The target is a DUF2141 domain-containing protein from Rhodomicrobium.

Target sequence: MSVRILPAAAAAFLGCGLASAAAAADLTIAIDGLRSDKGEVKLCVFSAETSNKAAFPDCVTGRPVKQGSAVIRGGKVVVTYSSLKPGVYAVASIHDENGDGKLGTNLVGIPTEGIGVSNNPTLFGKPDFAKSAFEIAGNTRIAITAKYFF

Starting minibinder: MNKELLDKKLDEYAEKAKKENYGFFGDPGHLYLVAVNALLDPELGFSKLETEEEFREVLRYIFKHFLNYSDEEIEEIVSAFSFEDFREFVKQ

Predicted complex (target, then binder):
Amino acid sequence: MSVRILPAAAAAFLGCGLASAAAAADLTIAIDGLRSDKGEVKLCVFSAETSNKAAFPDCVTGRPVKQGSAVIRGGKVVVTYSSLKPGVYAVASIHDENGDGKLGTNLVGIPTEGIGVSNNPTLFGKPDFAKSAFEIAGNTRIAITAKYFF
Amino acid sequence: MNKELLDKKLDEYAEKAKKENYGFFGDPGHLYLVAVNALLDPELGFSKLETEEEFREVLRYIFKHFLNYSDEEIEEIVSAFSFEDFREFVKQ
Repeated sequence: MSVRILPAAAAAFLGCGLASAAAAADLTIAIDGLRSDKGEVKLCVFSAETSNKAAFPDCVTGRPVKQGSAVIRGGKVVVTYSSLKPGVYAVASIHDENGDGKLGTNLVGIPTEGIGVSNNPTLFGKPDFAKSAFEIAGNTRIAITAKYFF
Repeated sequence: MNKELLDKKLDEYAEKAKKENYGFFGDPGHLYLVAVNALLDPELGFSKLETEEEFREVLRYIFKHFLNYSDEEIEEIVSAFSFEDFREFVKQ
């Protein structure tokens, strides 16, 4: 008594939901509305996952995932950072006109140099991380308009 | 405006600022943030301000509470605040 089982290659459809490795993404930050090409722009990128959100927008204590400076040309800056994981981010920037690496303020602490924050929220006091937050899912470009108090 | 309550709140916010570094990119903005905190304090009721002149009057009072500056110097400080930005901010 011989039972032959056919070797039909049933294409077992294993819907292997391949967990996509999150691809590294580029973030391009464009800043306009800078009142002069004097000095440079200092900026930093906060990650909602790994940065200290409560310190936003303080790049010194905030543990940003990217930071640096950029040359101003015609009242504009463009900077690209690579190797960002998909996730939620916020950007803070200053127009460091005198080149000391700090936001200039008057004696009562009102900014005397420009600031720029992702999503361009209405600024009244300290910028809010949640209102500044945007998502990176792939290569992302954001536009910031510099604000001056004086 | 309840000036007695405002004076008390201003002194409280100023004491908190001395104990913490409040800043933007590392340096504290002490009196600036004290003024903002007072303007946004719901117990003080400044969200009801209807005119830029009322807004500027409140700011003059706040900064004169801390500063022995000339009227001209106080106006320069006050001019940095936007009533339109304040109104837009409190709407959110």

All structures and binding effects here are computed predictions, so experiments might tell a different story.

## Candidate 1

The binder changes F to V at position 25, F to L at 55 and F to M at 63. Its loop residue F25 lies against the target's C59, A92, S93, I94 and L103, while F55 meets target F124 and F63 meets target V108.

With these changes, predicted affinity falls sharply, and no reliable bound arrangement emerges. Losing three aromatic rings at once probably strips away too much nonpolar packing.

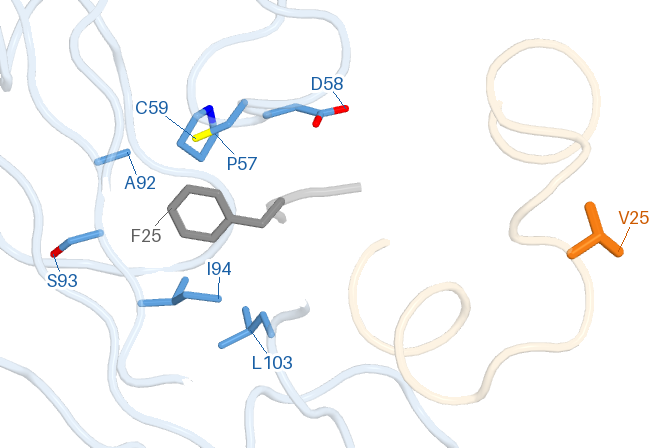
F to V at binder position 25, overlaid on the earlier pose near target C59, I94 and L103, with old side chains gray, new ones orange and target residues blue. The close-ups each come from a single predicted structure, whose polar contacts are dashed; the text follows the consensus of the predictions, so the two can differ.

## Candidate 2

The starting design now takes F to Y at position 25, F to P at 89 and Q to L at 92. Besides F25's nonpolar patch, this involves the binder's F89, resting on target F124, and Q92, hydrogen-bonded to target K131.

Predicted binding worsens greatly, and the binder's placement is uncertain. Proline may disrupt the last helix, and leucine's side chain cannot hydrogen-bond, but neither effect is isolated.

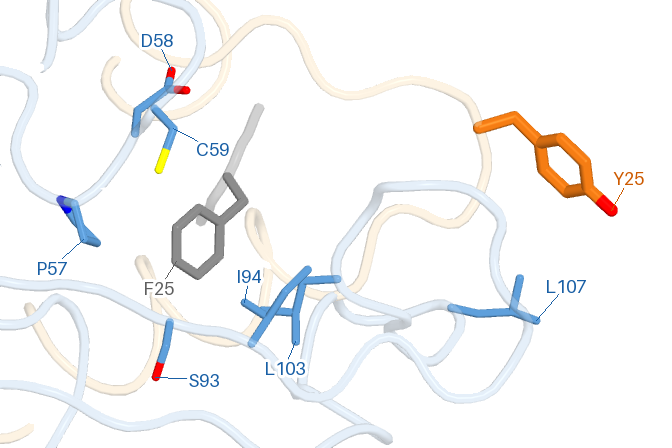
F to Y at binder position 25, overlaid on the earlier pose near target C59, I94 and L103.

## Candidate 3

Next come G to A at position 23, L to K at 40 and F to Y at 89. The binder's G23 grazes target K126, while L40 and F89 flank target F124.

Modelled recognition is poorer than in the starting design. A23 gains a backbone hydrogen bond to target D58, K40 bonds to the backbone of F124, and both K40 and Y89 still touch that ring. Placing a charge in this greasy pocket may cost more than the bonds repay.

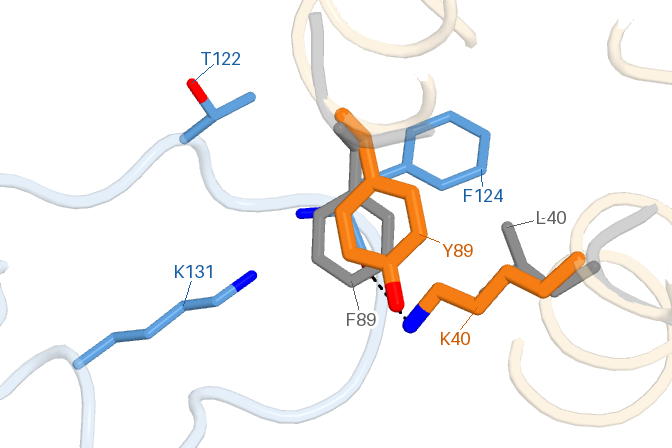
F to Y at binder position 89 and L to K at 40, with target T122, F124 and K131.

## Candidate 4

This candidate changes L to Q at position 33, F to Y at 66 and V to L at 90. Of these binder residues, only L33 has a steady contact, with target G125.

The variant is predicted to bind better, and it becomes the current lead with all three changes. Q33 hydrogen-bonds to the backbone of target K126, plausibly a better use of that spot. Y66 and L90 make no lasting contact, though they could help indirectly.

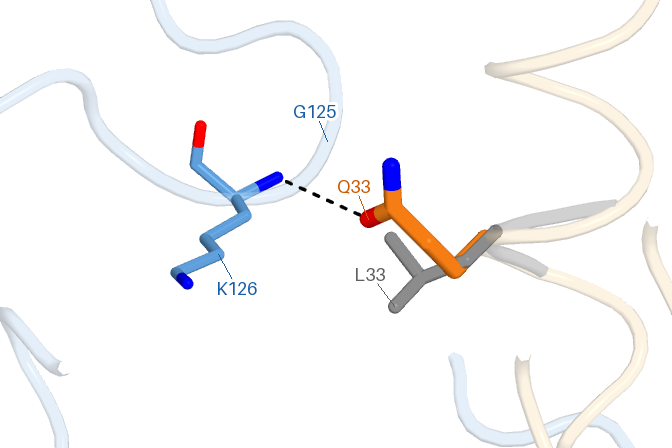
L to Q at binder position 33, beside target G125 and K126.

## Candidate 5

The changes are G to A at position 23, V to F at 36 and F to L at 86. The binder's G23 brushes target D58, V36 sits against target F124 and G125, and F86 also touches F124.

Introducing them greatly decreases predicted affinity, leaving no dependable pose. A23 allowed docking earlier, so suspicion falls on the pocket around F124, which F36 may crowd and L86 may underfill.

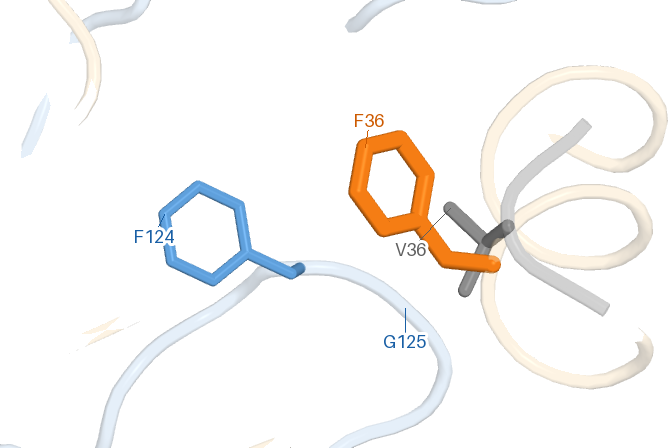
V to F at binder position 36, with target F124 and G125.

## Candidate 6

Here the binder takes L to A at position 31, Y to H at 32 and E to Q at 76. L31 and Y32 both form backbone hydrogen bonds with target V108. Y32 also covers target G109, I110, P111 and G125, bonding to G125's backbone, while E76 skims target F150.

Relative to the current lead, computed binding deteriorates. A31 loses its backbone bond, and Q76 remains peripheral. H32 stays with V108 and I110 but loses G125, suggesting that tyrosine's reach helps bridge two target loops.

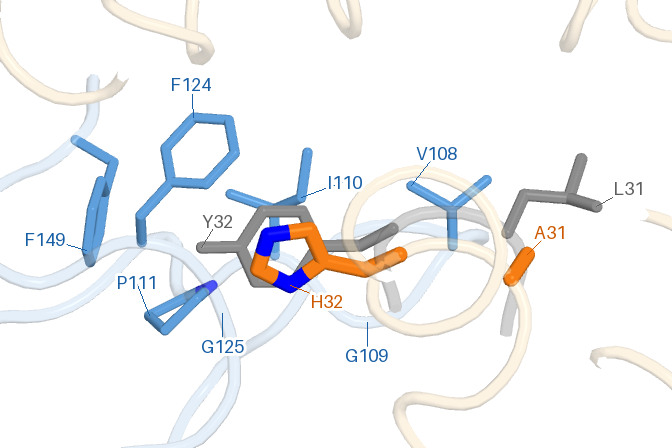
Y to H at binder position 32 and L to A at 31, near target V108, I110 and G125.

## Candidate 7

This set is L to F at position 39, F to W at 63 and Q to M at 92. The binder's L39 touches target F124, F63 touches target V108, and Q92 hydrogen-bonds to target T122 and K131.

When these go in, predicted affinity falls. The larger rings keep their partners, but M92 only leans on target P121 and T122, and binder L31 loses its backbone bond to V108. The missing hydrogen bonds are a likely cost.

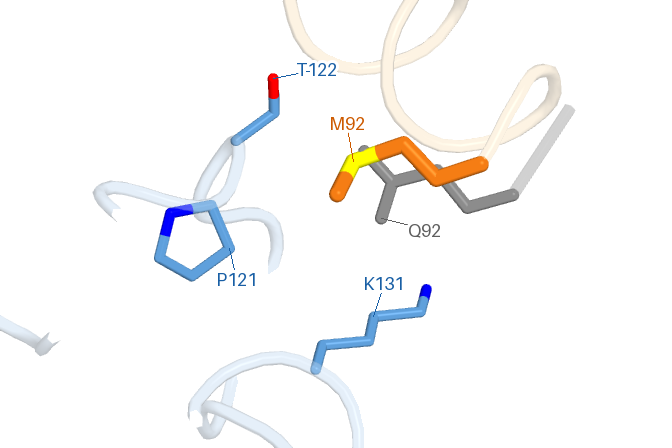
Q to M at binder position 92, with target P121, T122 and K131.

## Candidate 8

The binder changes F to P at position 24, Y to I at 32 and E to D at 88. F24 contacts target I94, Y32 bonds to target V108 and G125, and E88 rests on target T122.

Modelled binding worsens dramatically. D88 keeps T122, but P24 makes only glancing contacts and I32 loses both hydrogen bonds. Binder L40 and F63 also lose their partners, so removing the two rings may unsettle the wider interface.

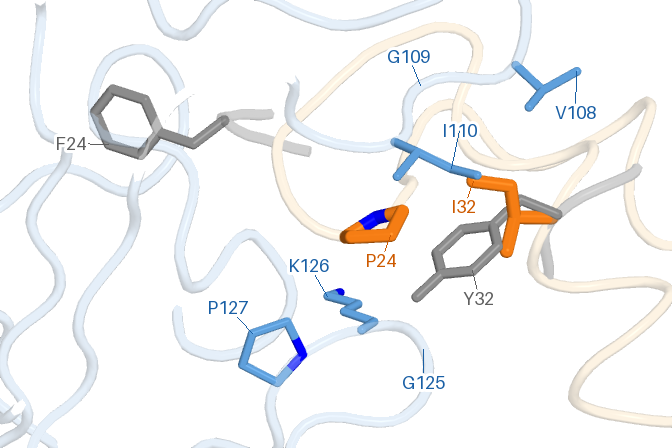
F to P at binder position 24 and Y to I at 32, with the old binder overlaid on the new pose near target V108, I110 and P127.

## Candidate 9

Next are F to I at position 25, H to V at 30 and D to Q at 85. In the current lead, F25 touches target P127, H30 hydrogen-bonds to the backbone of target V108 and G109, and D85 forms a salt bridge with target K147.

Predicted recognition is far poorer, with no trustworthy docking. A ring, backbone bonds and a charge pair are all at stake, so the cause remains open.

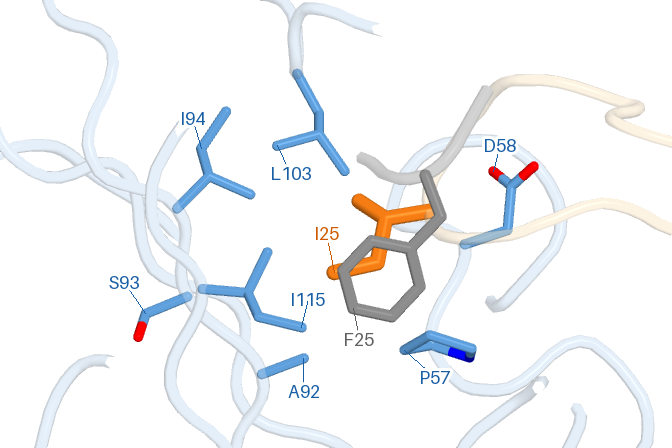
F to I at binder position 25, near target P57, I94 and L103.

## Candidate 10

This candidate pairs G to N at position 23 with H to A at 30. The binder's G23 hardly reaches target D58, whereas H30 bonds to target V108 and G109.

It is predicted to bind about as well as the current lead, which stays. N23 hydrogen-bonds to D58, while A30 gives up histidine's bonds. Either gain and loss cancel, or neither matters much.

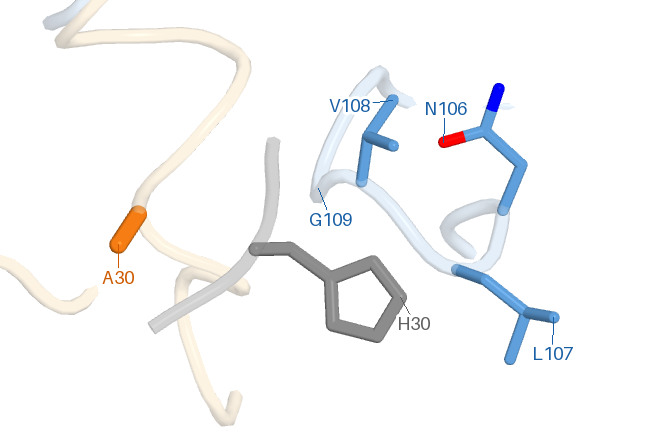
H to A at binder position 30, beside target L107, V108 and G109.

## Candidate 11

The changes are A to G at position 80 and F to Y at 89. The binder's A80 touches target I110 and F150, and F89 touches target F124.

Introducing them increases predicted affinity, and both join the current lead. G80 makes only faint contacts, while Y89 keeps F124 and adds target T122. That extra reach may help, and it suggests tyrosine was not candidate 3's problem, though G80 could also contribute.

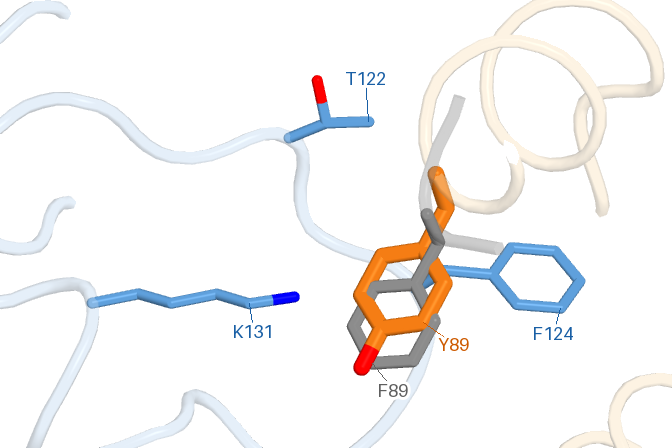
F to Y at binder position 89, with target T122, F124 and K131.

## Candidate 12

Now come Y to D at position 22, F to I at 25 and L to W at 40. The binder's Y22 lies along target K126, F25 meets target K42, C59 and I94, and L40 borders target F124.

Against the current lead, computed binding deteriorates severely, and the pose is unresolved. Tryptophan may overfill the pocket. Every replacement of F25 has also gone this way, although always alongside other changes.

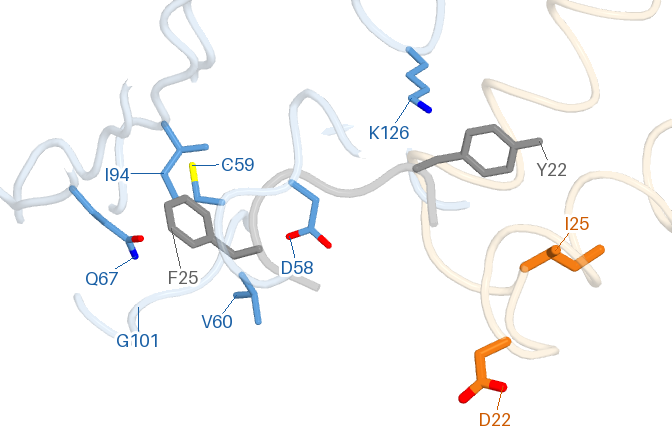
F to I at binder position 25 and Y to D at 22, overlaid on the earlier pose near target C59, I94 and K126.

## Candidate 13

The binder takes N to D at position 21, P to N at 28 and Q to E at 92. N21 hydrogen-bonds to target D58, P28 has no steady partner, and Q92 bonds to target T122 and K131.

With these in place, predicted affinity rises, and all three enter the current lead. D21 makes a backbone bond with target K126, and N28 bonds to the backbone of target L107 while touching V108. E92 holds T122 and forms a salt bridge with K131. Better charge matching and the added backbone bonds probably share the credit.

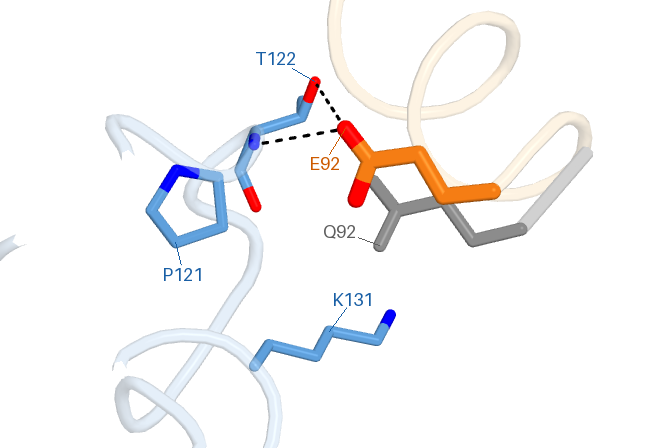
Q to E at binder position 92, with target P121, T122 and K131.

## Candidate 14

This set is S to E at position 82, F to H at 86 and E to D at 92. The binder's S82 grazes target F124, F86 presses against it, and E92 grips target T122 and K131.

Predicted binding worsens substantially, despite a new backbone bond between E82 and target F149. H86 still meets F124 but is more polar. D92 loses T122 and scarcely reaches K131, suggesting that length matters as well as charge.

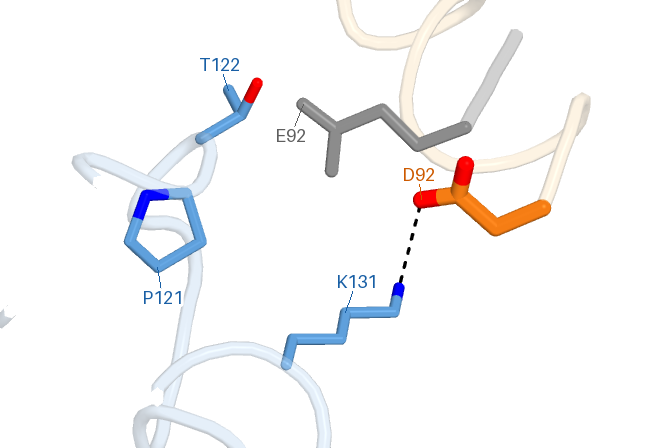
E to D at binder position 92, with target P121, T122 and K131.

## Candidate 15

The changes are F to L at position 55, F to Y at 63 and S to A at 82. The binder's F55 contacts target F124, S82 brushes it, and F63 meets target V108.

Modelled recognition roughly equals that of the current lead, which stays. Y63 keeps V108, A82 remains marginal, and L55 loses steady contact with F124. F55 therefore looks dispensable here, making it a less likely cause of candidate 1's result.

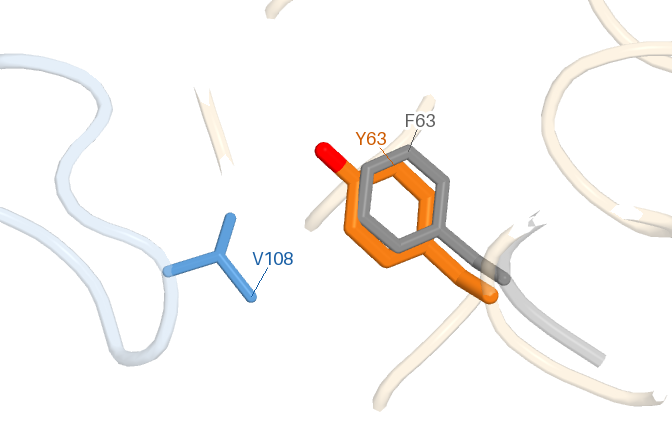
F to Y at binder position 63, beside target V108.

## What the target wants

The best design is candidate 13, which carries the changes from candidates 4 and 11 and is predicted to bind far better than the start.

Final sequence: MNKELLDKKLDEYAEKAKKEDYGFFGDNGHLYQVAVNALLDPELGFSKLETEEEFREVLRYIFKHYLNYSDEEIEEIVSGFSFEDFREYLKE

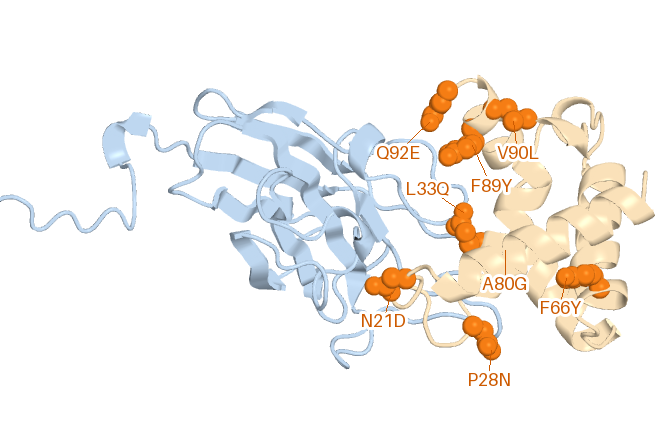
The final complex, with the target pale blue, the binder pale orange and side chains that differ from the start as orange spheres.

The predictions favor a largely nonpolar pocket around target F124, built from binder V36, L39, L40, F81, F86 and Y89. A second patch, including binder L31, I77 and an aromatic at 63, covers target V108. They also favor rings at binder positions 24, 25 and 32: F24 meets target P57, I94, L103 and I115, while F25 and Y32 span target G109 and G125.

Around these, the favored side chains are polar. Binder N28 and Q33 bond to the backbone of target L107 and K126, and acidic D85 and E92 pair with target K147 and K131. Binder positions 23, 30 and 55 appear more forgiving.

Since changes came in groups, the warnings are inferences. The predictions argue against removing the rings at 24, 25 and 32, adding charge or much bulk around target F124, and making position 92 shorter or nonpolar.